Mutations in a minibinder against a pyridoxamine 5'-phosphate oxidase family protein

The target is a pyridoxamine 5'-phosphate oxidase family protein from Actinomycetes.

Target sequence: MCQSAVTPIRSLRRPRRGKKGTGTTISQDMIDIIEKSKLMFVATVNDDGAPNFSPKGSVRVLDDKHLIFADIASPHTIDNLRARPAIEINVVDFLSRRGYRFGGTAEVLDPTDPACTHIATWLRETNGDSVPCHHAVRIEETRAEELLSPAYTFQKSTEPELRHAWMSKYGLVQP

Starting binder sequence: SSAADKIRELLKDFPVLLALFEEQVPVSSKKAKKWASSGGASKAEQAEKLKLAEMEFEVNFLNPMLEFLKEIKEEMKENS

In silico complex, binder last:
């Protein structure tokens, strides 16, 4: 479904709302991949146009249209997003060899925002009381692209087969 | 850090992954030290920045990796 870049050619099931490129719904499979993979990487745009790329394993699903993460010590990320709100997030399950690329726009929220309180509470519960949350970054997801190993398409591999093969390649299973 | 030590314990039976993990710890520490010393920071400011960078690394990289590895070990037991 998400592999198609066109409007729903096969779907006459309901009219569109007349808008294109506005937020997409975060599906259950996207939620599952985020939760299973744990690690996510975030790209922002520097003043000179070069990418800034960093791990943000604290990215969480906020609701069906938004992702969120906490700013603990990410000043370049925050500065970039304030100047240029474009953001991309990659999540890949390296064992299943599939994932998603989320494109969207970011809003930097200060500590008085309820979303900042929400992610700060999560940080405290999962990482301890001493971890600061200087900002929250809320992301409206406007584009999602599935990332798939060619093995699914061309070799008709199943997810369990790929997980086993890649666990072996990474030295995670013993013969 | 404590998270790094827990990762080492989980990886003790997976020497290829342990070696790869150990190569990355010095890289992260070097990056944190560069940021902490930037901008003409005082020694007290550098210490605070370094502490924050370590927390950032723990929350956004080490703890997610630790939880991933715990779940993979559980999956291996169920599929053995």
């Amino acid at each position: 479904m998400c592999q198609s870049a066109v409007t729903p050619i096969r779907s006459l099931r309901r009219p569109r709302r007349g808008k294109k490129g506005t937020g997409t719904t975060i599906s259950q499979d996207m939620i599952d991949i985020i939760e299973k993979s744990k690690l996510m990487f975030v790209a922002t745009v520097n003043d000179d146009g070069a990418p800034n790329f960093s791990p943000k394993g604290s990215v969480r699903v906020l609701d069906d249209k938004h992702l969120i993460f906490a700013d603990i010590a990410s000043p370049h990320t925050i500065d970039n997003l304030r100047a240029r709100p474009a953001i991309e997030i990659n999540v890949v399950d390296f064992l299943s060899r599939r994932g998603y690329r989320f494109g969207g726009t970011a809003e930097v929220l200060d500590p008085t925002d309820p979303a900042c309180t929400h992610i700060a509470t999560w940080l405290r519960e999962t990482n301890g009381d001493s971890v600061p949350c200087h900002h929250a970054v809320r992301i409206e997801e406007t584009r999602a692209e599935e990332l798939l190993s060619p093995a699914y398409t061309f070799q008709k591999s199943t997810e369990p087969e790929l997980r086993h093969a890649w666990m072996s390649k990474y030295g995670l299973v013993q013969p | 850090s404590s998270a790094a030590d827990k990762i080492r314990e989980l990886l003790k039976d997976f020497p290829v992954l342990l070696a790869l993990f150990e190569e990355q710890v010095p890289v992260s520490s070097k990056k944190a030290k560069k940021w902490a010393s930037s901008g003409g920071a005082s020694k007290a400011e550098q210490a605070e920045k370094l502490k924050l960078a370590e927390m950032e690394f723990e929350v956004n990289f080490l703890n997610p990796m630790l939880e991933f590895l715990k779940e993979i070990k559980e999956e291996m037991k169920e599929n053995s």

All structures and binding effects described here are computational predictions, and none was measured.

Variant 1. E71S is evaluated against the starting design, and the predicted effect on binding is neutral. Glu71, in the binder's third helix, forms a salt bridge with target Lys38, whereas serine makes no steady contact. That charge pair appears dispensable, and the starting design remains the baseline.

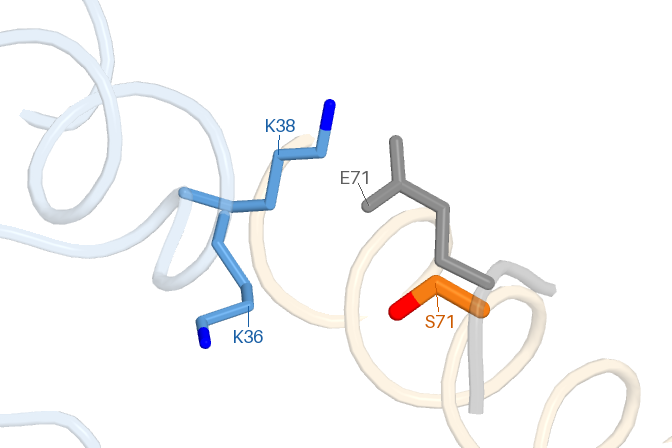
E71S near target Lys36 and Lys38, with the old side chain gray, the new one orange and target residues blue. Throughout, dashed lines are the polar contacts of just the one model drawn; the description keeps to bonds found in a majority of the models.

Variant 2. Predicted binding with W35K worsens. Trp35, in the binder's second helix, rests against target Ala73 and Pro75. Lysine holds neither, and binder residues 52, 56 and 59 also lose contacts. A broad ring probably covers this nonpolar patch better than a flexible, charged chain, so Trp35 stays.

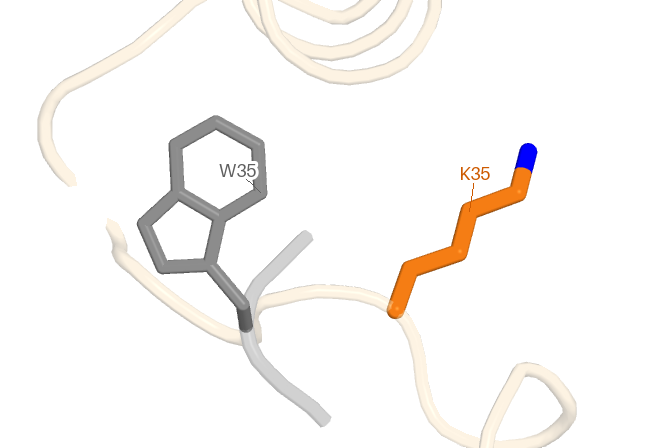
W35K, with the old binder laid onto the new pose and no target residue close enough to draw.

Variant 3. E67A keeps predicted affinity at baseline. Glu67, in the third helix, leans on target Lys38 without forming a salt bridge, and alanine preserves that packing. The acid seems to add little, and the baseline is unchanged.

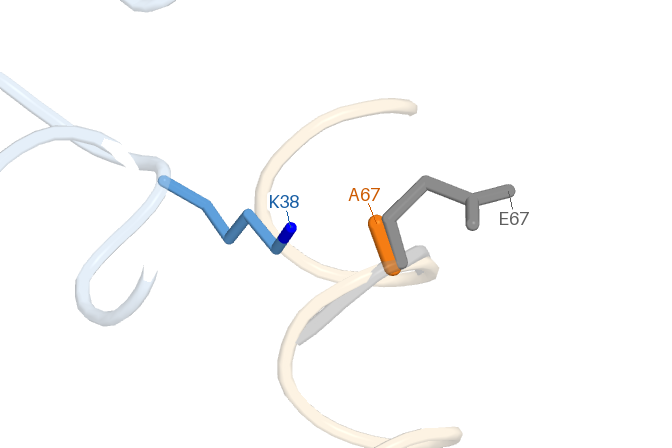
E67A beside target Lys38.

Variant 4. The model suggests that L52F+A53L+V59R+E71R leaves affinity far lower than before. No reliable bound arrangement emerges for these third-helix mutations. In the baseline, Leu52 meets target Pro132 and His134, Ala53 grazes target Ala73, and Val59 sits against target Ile72, Leu123 and Asn127. Larger side chains may crowd these sites, and binder Arg71 may repel target Lys38, but no single cause is isolated. The set is discarded.

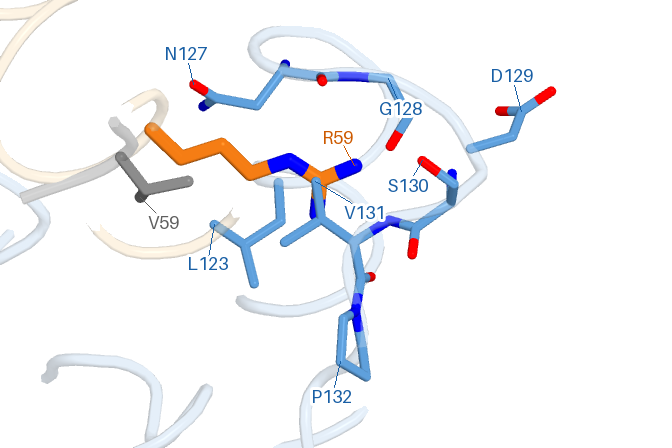
V59R, with the variant laid onto the earlier design's pose, near target Leu123, Asn127 and the stretch through Pro132.

Variant 5. For E56D+F68Y, the prediction for binding is favorable. In the third helix, Asp56 gives up the glutamate's salt bridge to target Lys56, keeps the hydrogen bonds to target Ser74 and the Ala73 backbone, and adds packing against target Ile72. Tyr68 lies along target Ser37 and Lys38 as phenylalanine did, and now hydrogen-bonds to target Asp93 and the Leu95 backbone. A hydroxyl plausibly suits these polar partners, though the two mutations cannot be credited separately. This pair becomes the baseline.

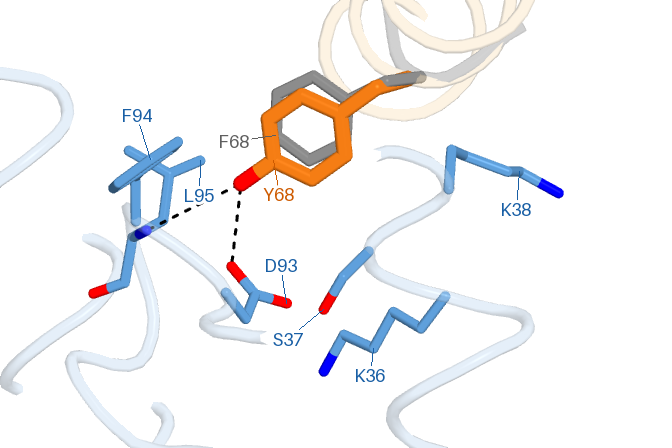
F68Y among target Lys36, Ser37, Lys38, Asp93, Phe94 and Leu95.

Variant 6. Predicted binding with N60Q+M76E holds. Binder Asn60, midway along the third helix, hydrogen-bonds to target Gly57 and Ser58. The longer glutamine keeps those bonds and also reaches the backbone of target Ala70. Near the helix end, Glu76 touches target Val173 where methionine touched Leu172, and binder Asp56 loses its bond to target Ser74. Gains and losses may cancel, and neither mutation is kept.

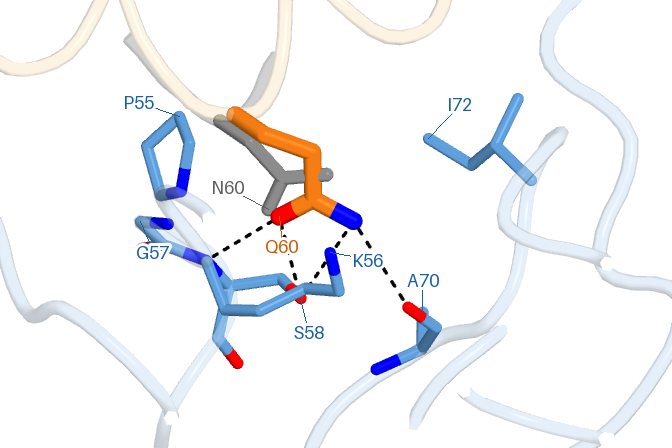
N60Q near target Lys56, Gly57, Ser58 and Ala70.

Variant 7. Relative to the baseline, I72V leaves predicted affinity about level. In the binder's third helix, valine packs against target Leu95 just as isoleucine does. The smaller branched side chain seems sufficient for this hydrophobic contact, but the baseline retains isoleucine.

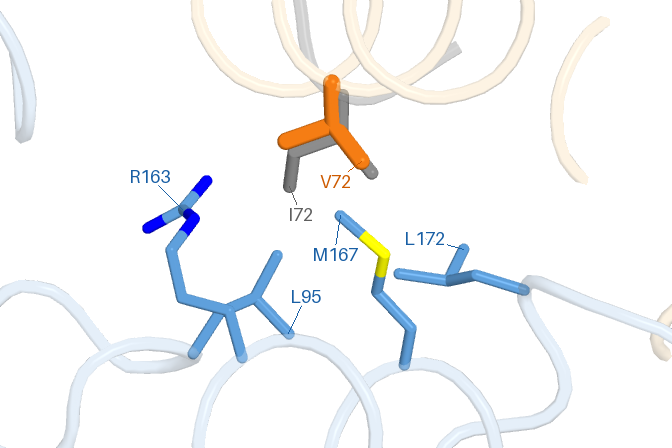
I72V near target Leu95, Arg163, Met167 and Leu172.

Variant 8. The model suggests that L17N+D56E+F61I+E75D leaves affinity far below the baseline. Asn17, in the second helix, loses leucine's packing against target Tyr170 and Leu172. Ile61, in the third, keeps target Pro55 but loses Leu39. The shorter Asp75 reaches neither target Arg163 nor Met167, and binder Trp35 loses its contacts too. Glu56 restores the salt bridge to target Lys56, yet the combined loss of nonpolar contact probably outweighs it. All four mutations are dropped.

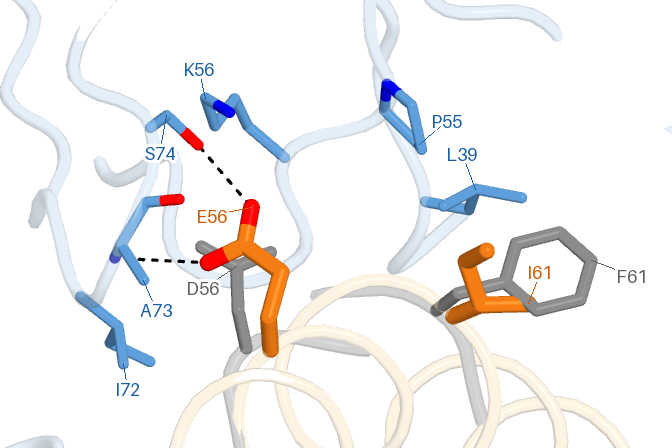
D56E and F61I near target Leu39, Pro55, Lys56, Ile72, Ala73 and Ser74.

Variant 9. For N60Y, the prediction for binding is unfavorable. Tyrosine packs against target Lys56, Ser58 and Ile72 and bonds to the backbone of target Ala70 and Asp71. It keeps the main-chain bond to target Gly57 but loses asparagine's other hydrogen bonds to Gly57 and Ser58. Binder Trp35, Leu52 and Asp56 also lose packing, which suggests that the bulky ring disturbs a site better served by an amide. Asn60 stays.

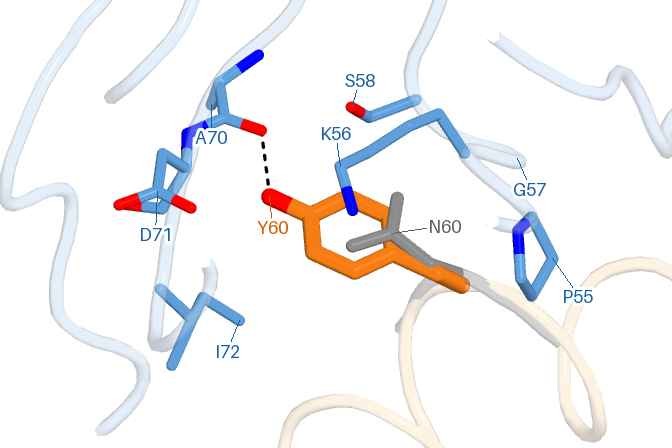
N60Y near target Lys56, Gly57, Ser58, Ala70, Asp71 and Ile72.

Variant 10. Binding with L17M is expected to hold. Methionine keeps the binder's contact with target Tyr170 and lets go of Leu172. Another nonpolar side chain appears acceptable here without offering an advantage, so leucine remains.

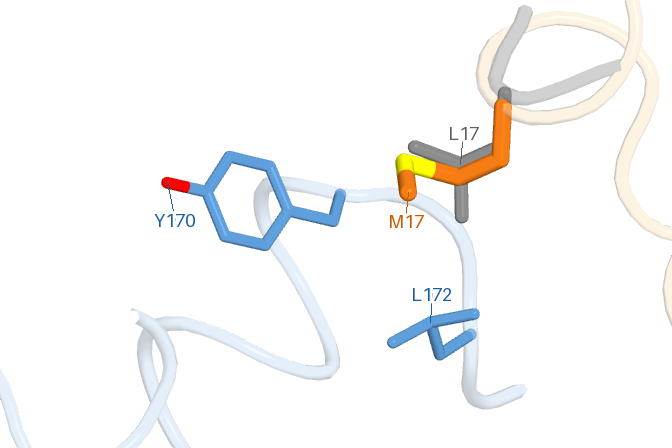
L17M beside target Tyr170 and Leu172.

Variant 11. Against the baseline, P64W sharply lowers predicted affinity. Pro64, in the binder's third helix, nestles against target Lys38, Leu39 and Gly57, and with tryptophan the model finds no dependable placement for the binder. The likeliest reading is that the indole is too large for this close approach, though removing proline could also alter the helix shape. The mutation is rejected.

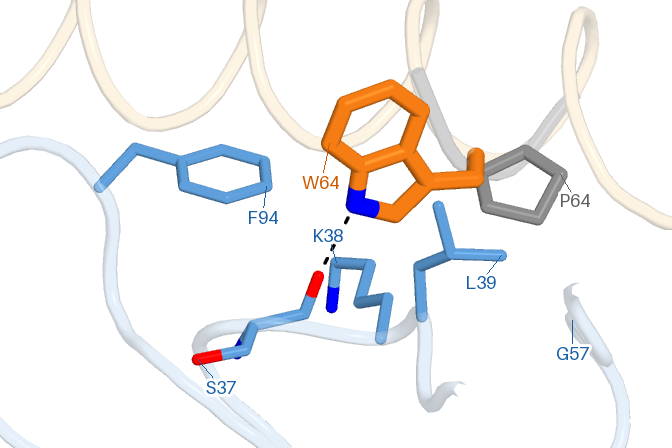
P64W near target Ser37, Lys38, Leu39, Gly57 and Phe94.

Variant 12. The model suggests that F14A leaves affinity higher than before. Phe14, in a binder loop, touches target Gly171 and Leu172, while alanine touches only Gly171. Elsewhere, binder Tyr68 gains packing against target Leu95. The contacts do not clearly explain the gain, although removing the ring may let the binder settle more comfortably. F14A joins the baseline.

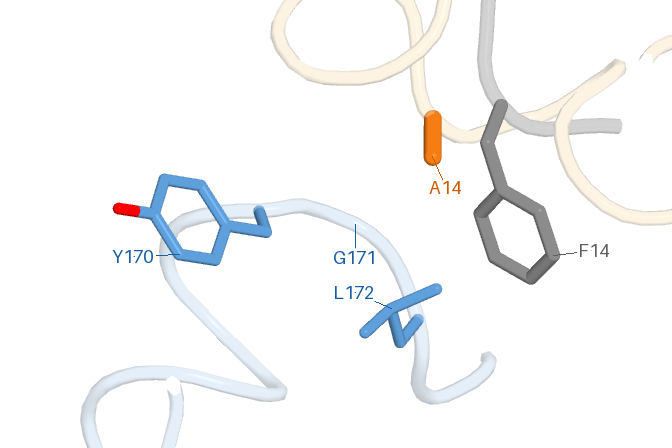
F14A near target Tyr170, Gly171 and Leu172.

Variant 13. The predicted effect of D13N+E71D on binding is neutral. Binder loop residue 13 only brushes target Gly171 and Gln174, as either aspartate or asparagine. The shorter binder Asp71 still forms the salt bridge with target Lys38, consistent with the tolerance serine showed at this position. The baseline stands.

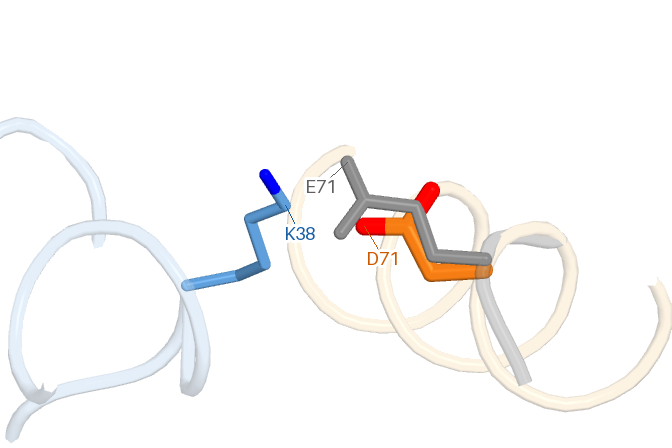
E71D beside target Lys38.

Variant 14. Predicted binding with A53V+E75F worsens. Binder Val53, like alanine, scarcely meets target Ala73. Phe75 keeps the packing against target Met167 but cannot form glutamate's salt bridge with Arg163, and binder Trp35 loses contact with target Ala73. The missing charge pair is a plausible cause, but an effect of Val53 cannot be excluded. Neither is kept.

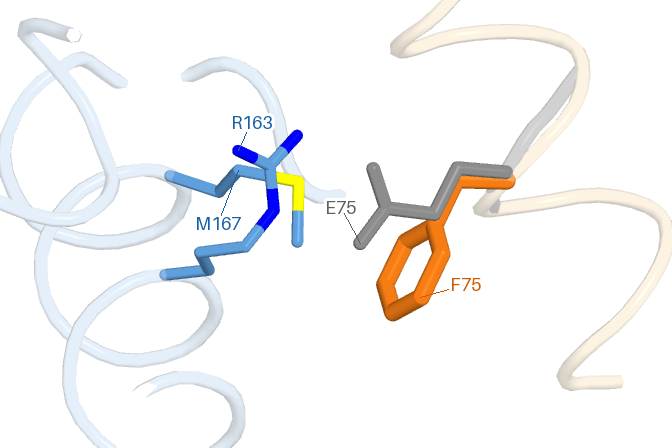
E75F near target Arg163 and Met167.

Variant 15. Compared with the baseline, N60Q+F61Y+I72V+M76A raises predicted affinity. Binder Gln60 keeps the hydrogen bonds to target Gly57 and Ser58, adds the Ala70 backbone and packs against target Ile72. Tyr61 covers target Leu39 and Pro55 as phenylalanine did. Ala76 largely withdraws from target Met167, Leu172 and Val173, while binder Val72 now meets Met167 and Leu172 as well as Leu95. Binder Asp56 loses its hydrogen bonds.

N60Q was neutral alongside M76E, and I72V was neutral alone, so the gain may come from F61Y, M76A or the combination. All four enter the baseline.

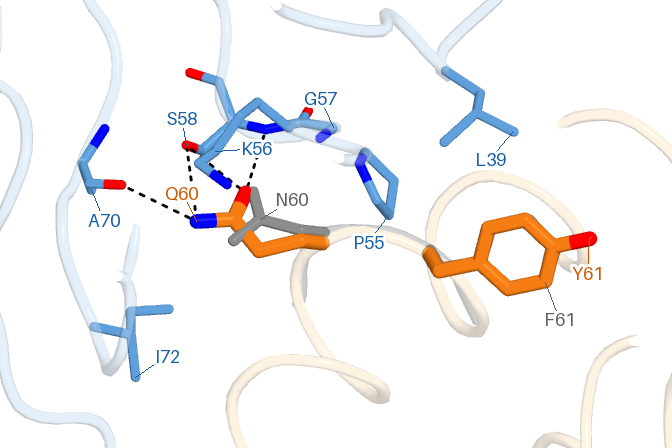
N60Q and F61Y near target Leu39, Pro55, Gly57, Ser58, Ala70 and Ile72.

Variant 16. The model suggests that Q60A+E75N+A76M+K77Y leaves affinity lower than before. Binder Ala60 touches target Pro55 but retains only the main-chain hydrogen bond to Gly57. Asn75 loses both target Arg163 and Met167. Met76 reaches target Met167 and Val173 as binder Val72 loses Met167 and Leu172, and residue 77 makes no steady contact in either form. The lost polar interactions are likely contributors, though their shares are unresolved. The set is discarded.

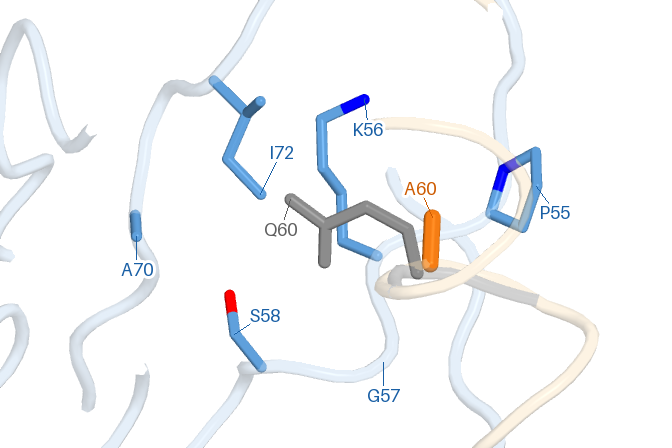
Q60A near target Pro55, Lys56, Gly57, Ser58, Ala70 and Ile72.

Variant 17. For D13N+A44E, the prediction for binding is neutral. Binder Asn13 only skims target Tyr170 and Gly171, and residue 44, in the third helix, has no lasting target contact before or after. Both positions seem peripheral, and the baseline is unchanged.

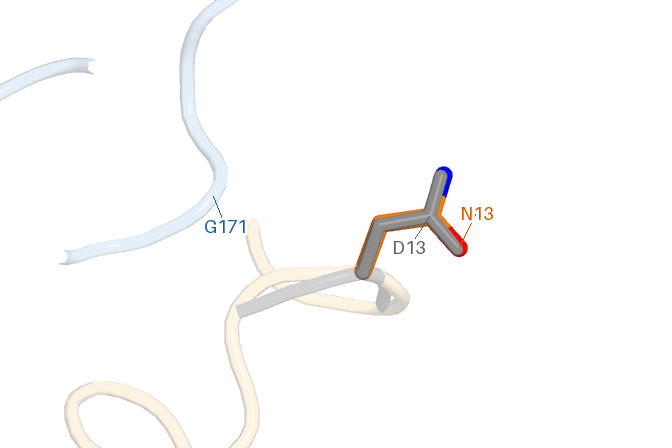
D13N near target Gly171.

The best design is variant 15, which carries F14A+E56D+N60Q+F61Y+F68Y+I72V+M76A. It is predicted to bind far better than the starting design, and its interface is modelled with confidence.

Final binder sequence: SSAADKIRELLKDAPVLLALFEEQVPVSSKKAKKWASSGGASKAEQAEKLKLAEMDFEVQYLNPMLEYLKEVKEEAKENS

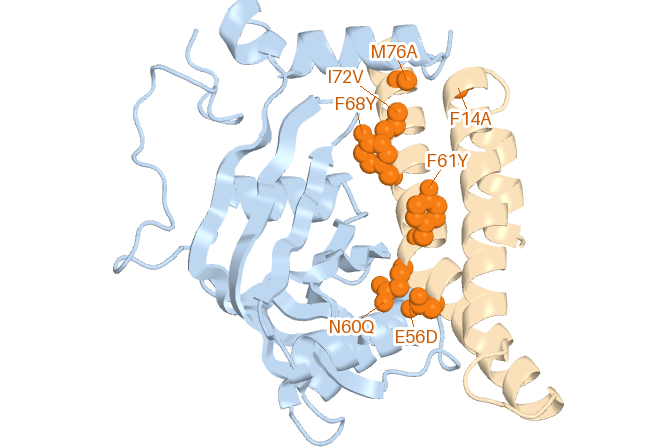
The final complex, with the target pale blue, the binder pale orange and side chains that differ from the start as orange spheres.

The predictions favor an interface carried mainly by the binder's third helix. At its center, they favor an amide at binder position 60 for target Gly57 and Ser58, with glutamine also reaching Ala70, and a compact Pro64 against target Lys38 and Leu39. The best design puts an aromatic ring at 61 over target Leu39 and Pro55, Tyr68 within hydrogen-bonding reach of target Asp93, and a short Asp56 against target Ile72 and Ala73, though each is supported only in combination.

Around this center, the model favors nonpolar cover: binder Trp35 on target Ala73 and Pro75, leucine or methionine at 17 on target Tyr170, and Val72 with a small neighbor at 76 by target Leu95, Met167 and Leu172. Alanine is preferred to phenylalanine at binder position 14. Binder Glu75 is worth keeping opposite target Arg163, since every variant replacing it fares worse, albeit always with other mutations. Binder positions 13, 44, 67 and 71 tolerate the substitutions seen in the neutral variants.

The predictions argue against lysine at binder position 35 and bulky rings at 60 or 64. Less directly, they discourage added bulk or charge around binder Leu52 and Val59, and a polar residue at 17.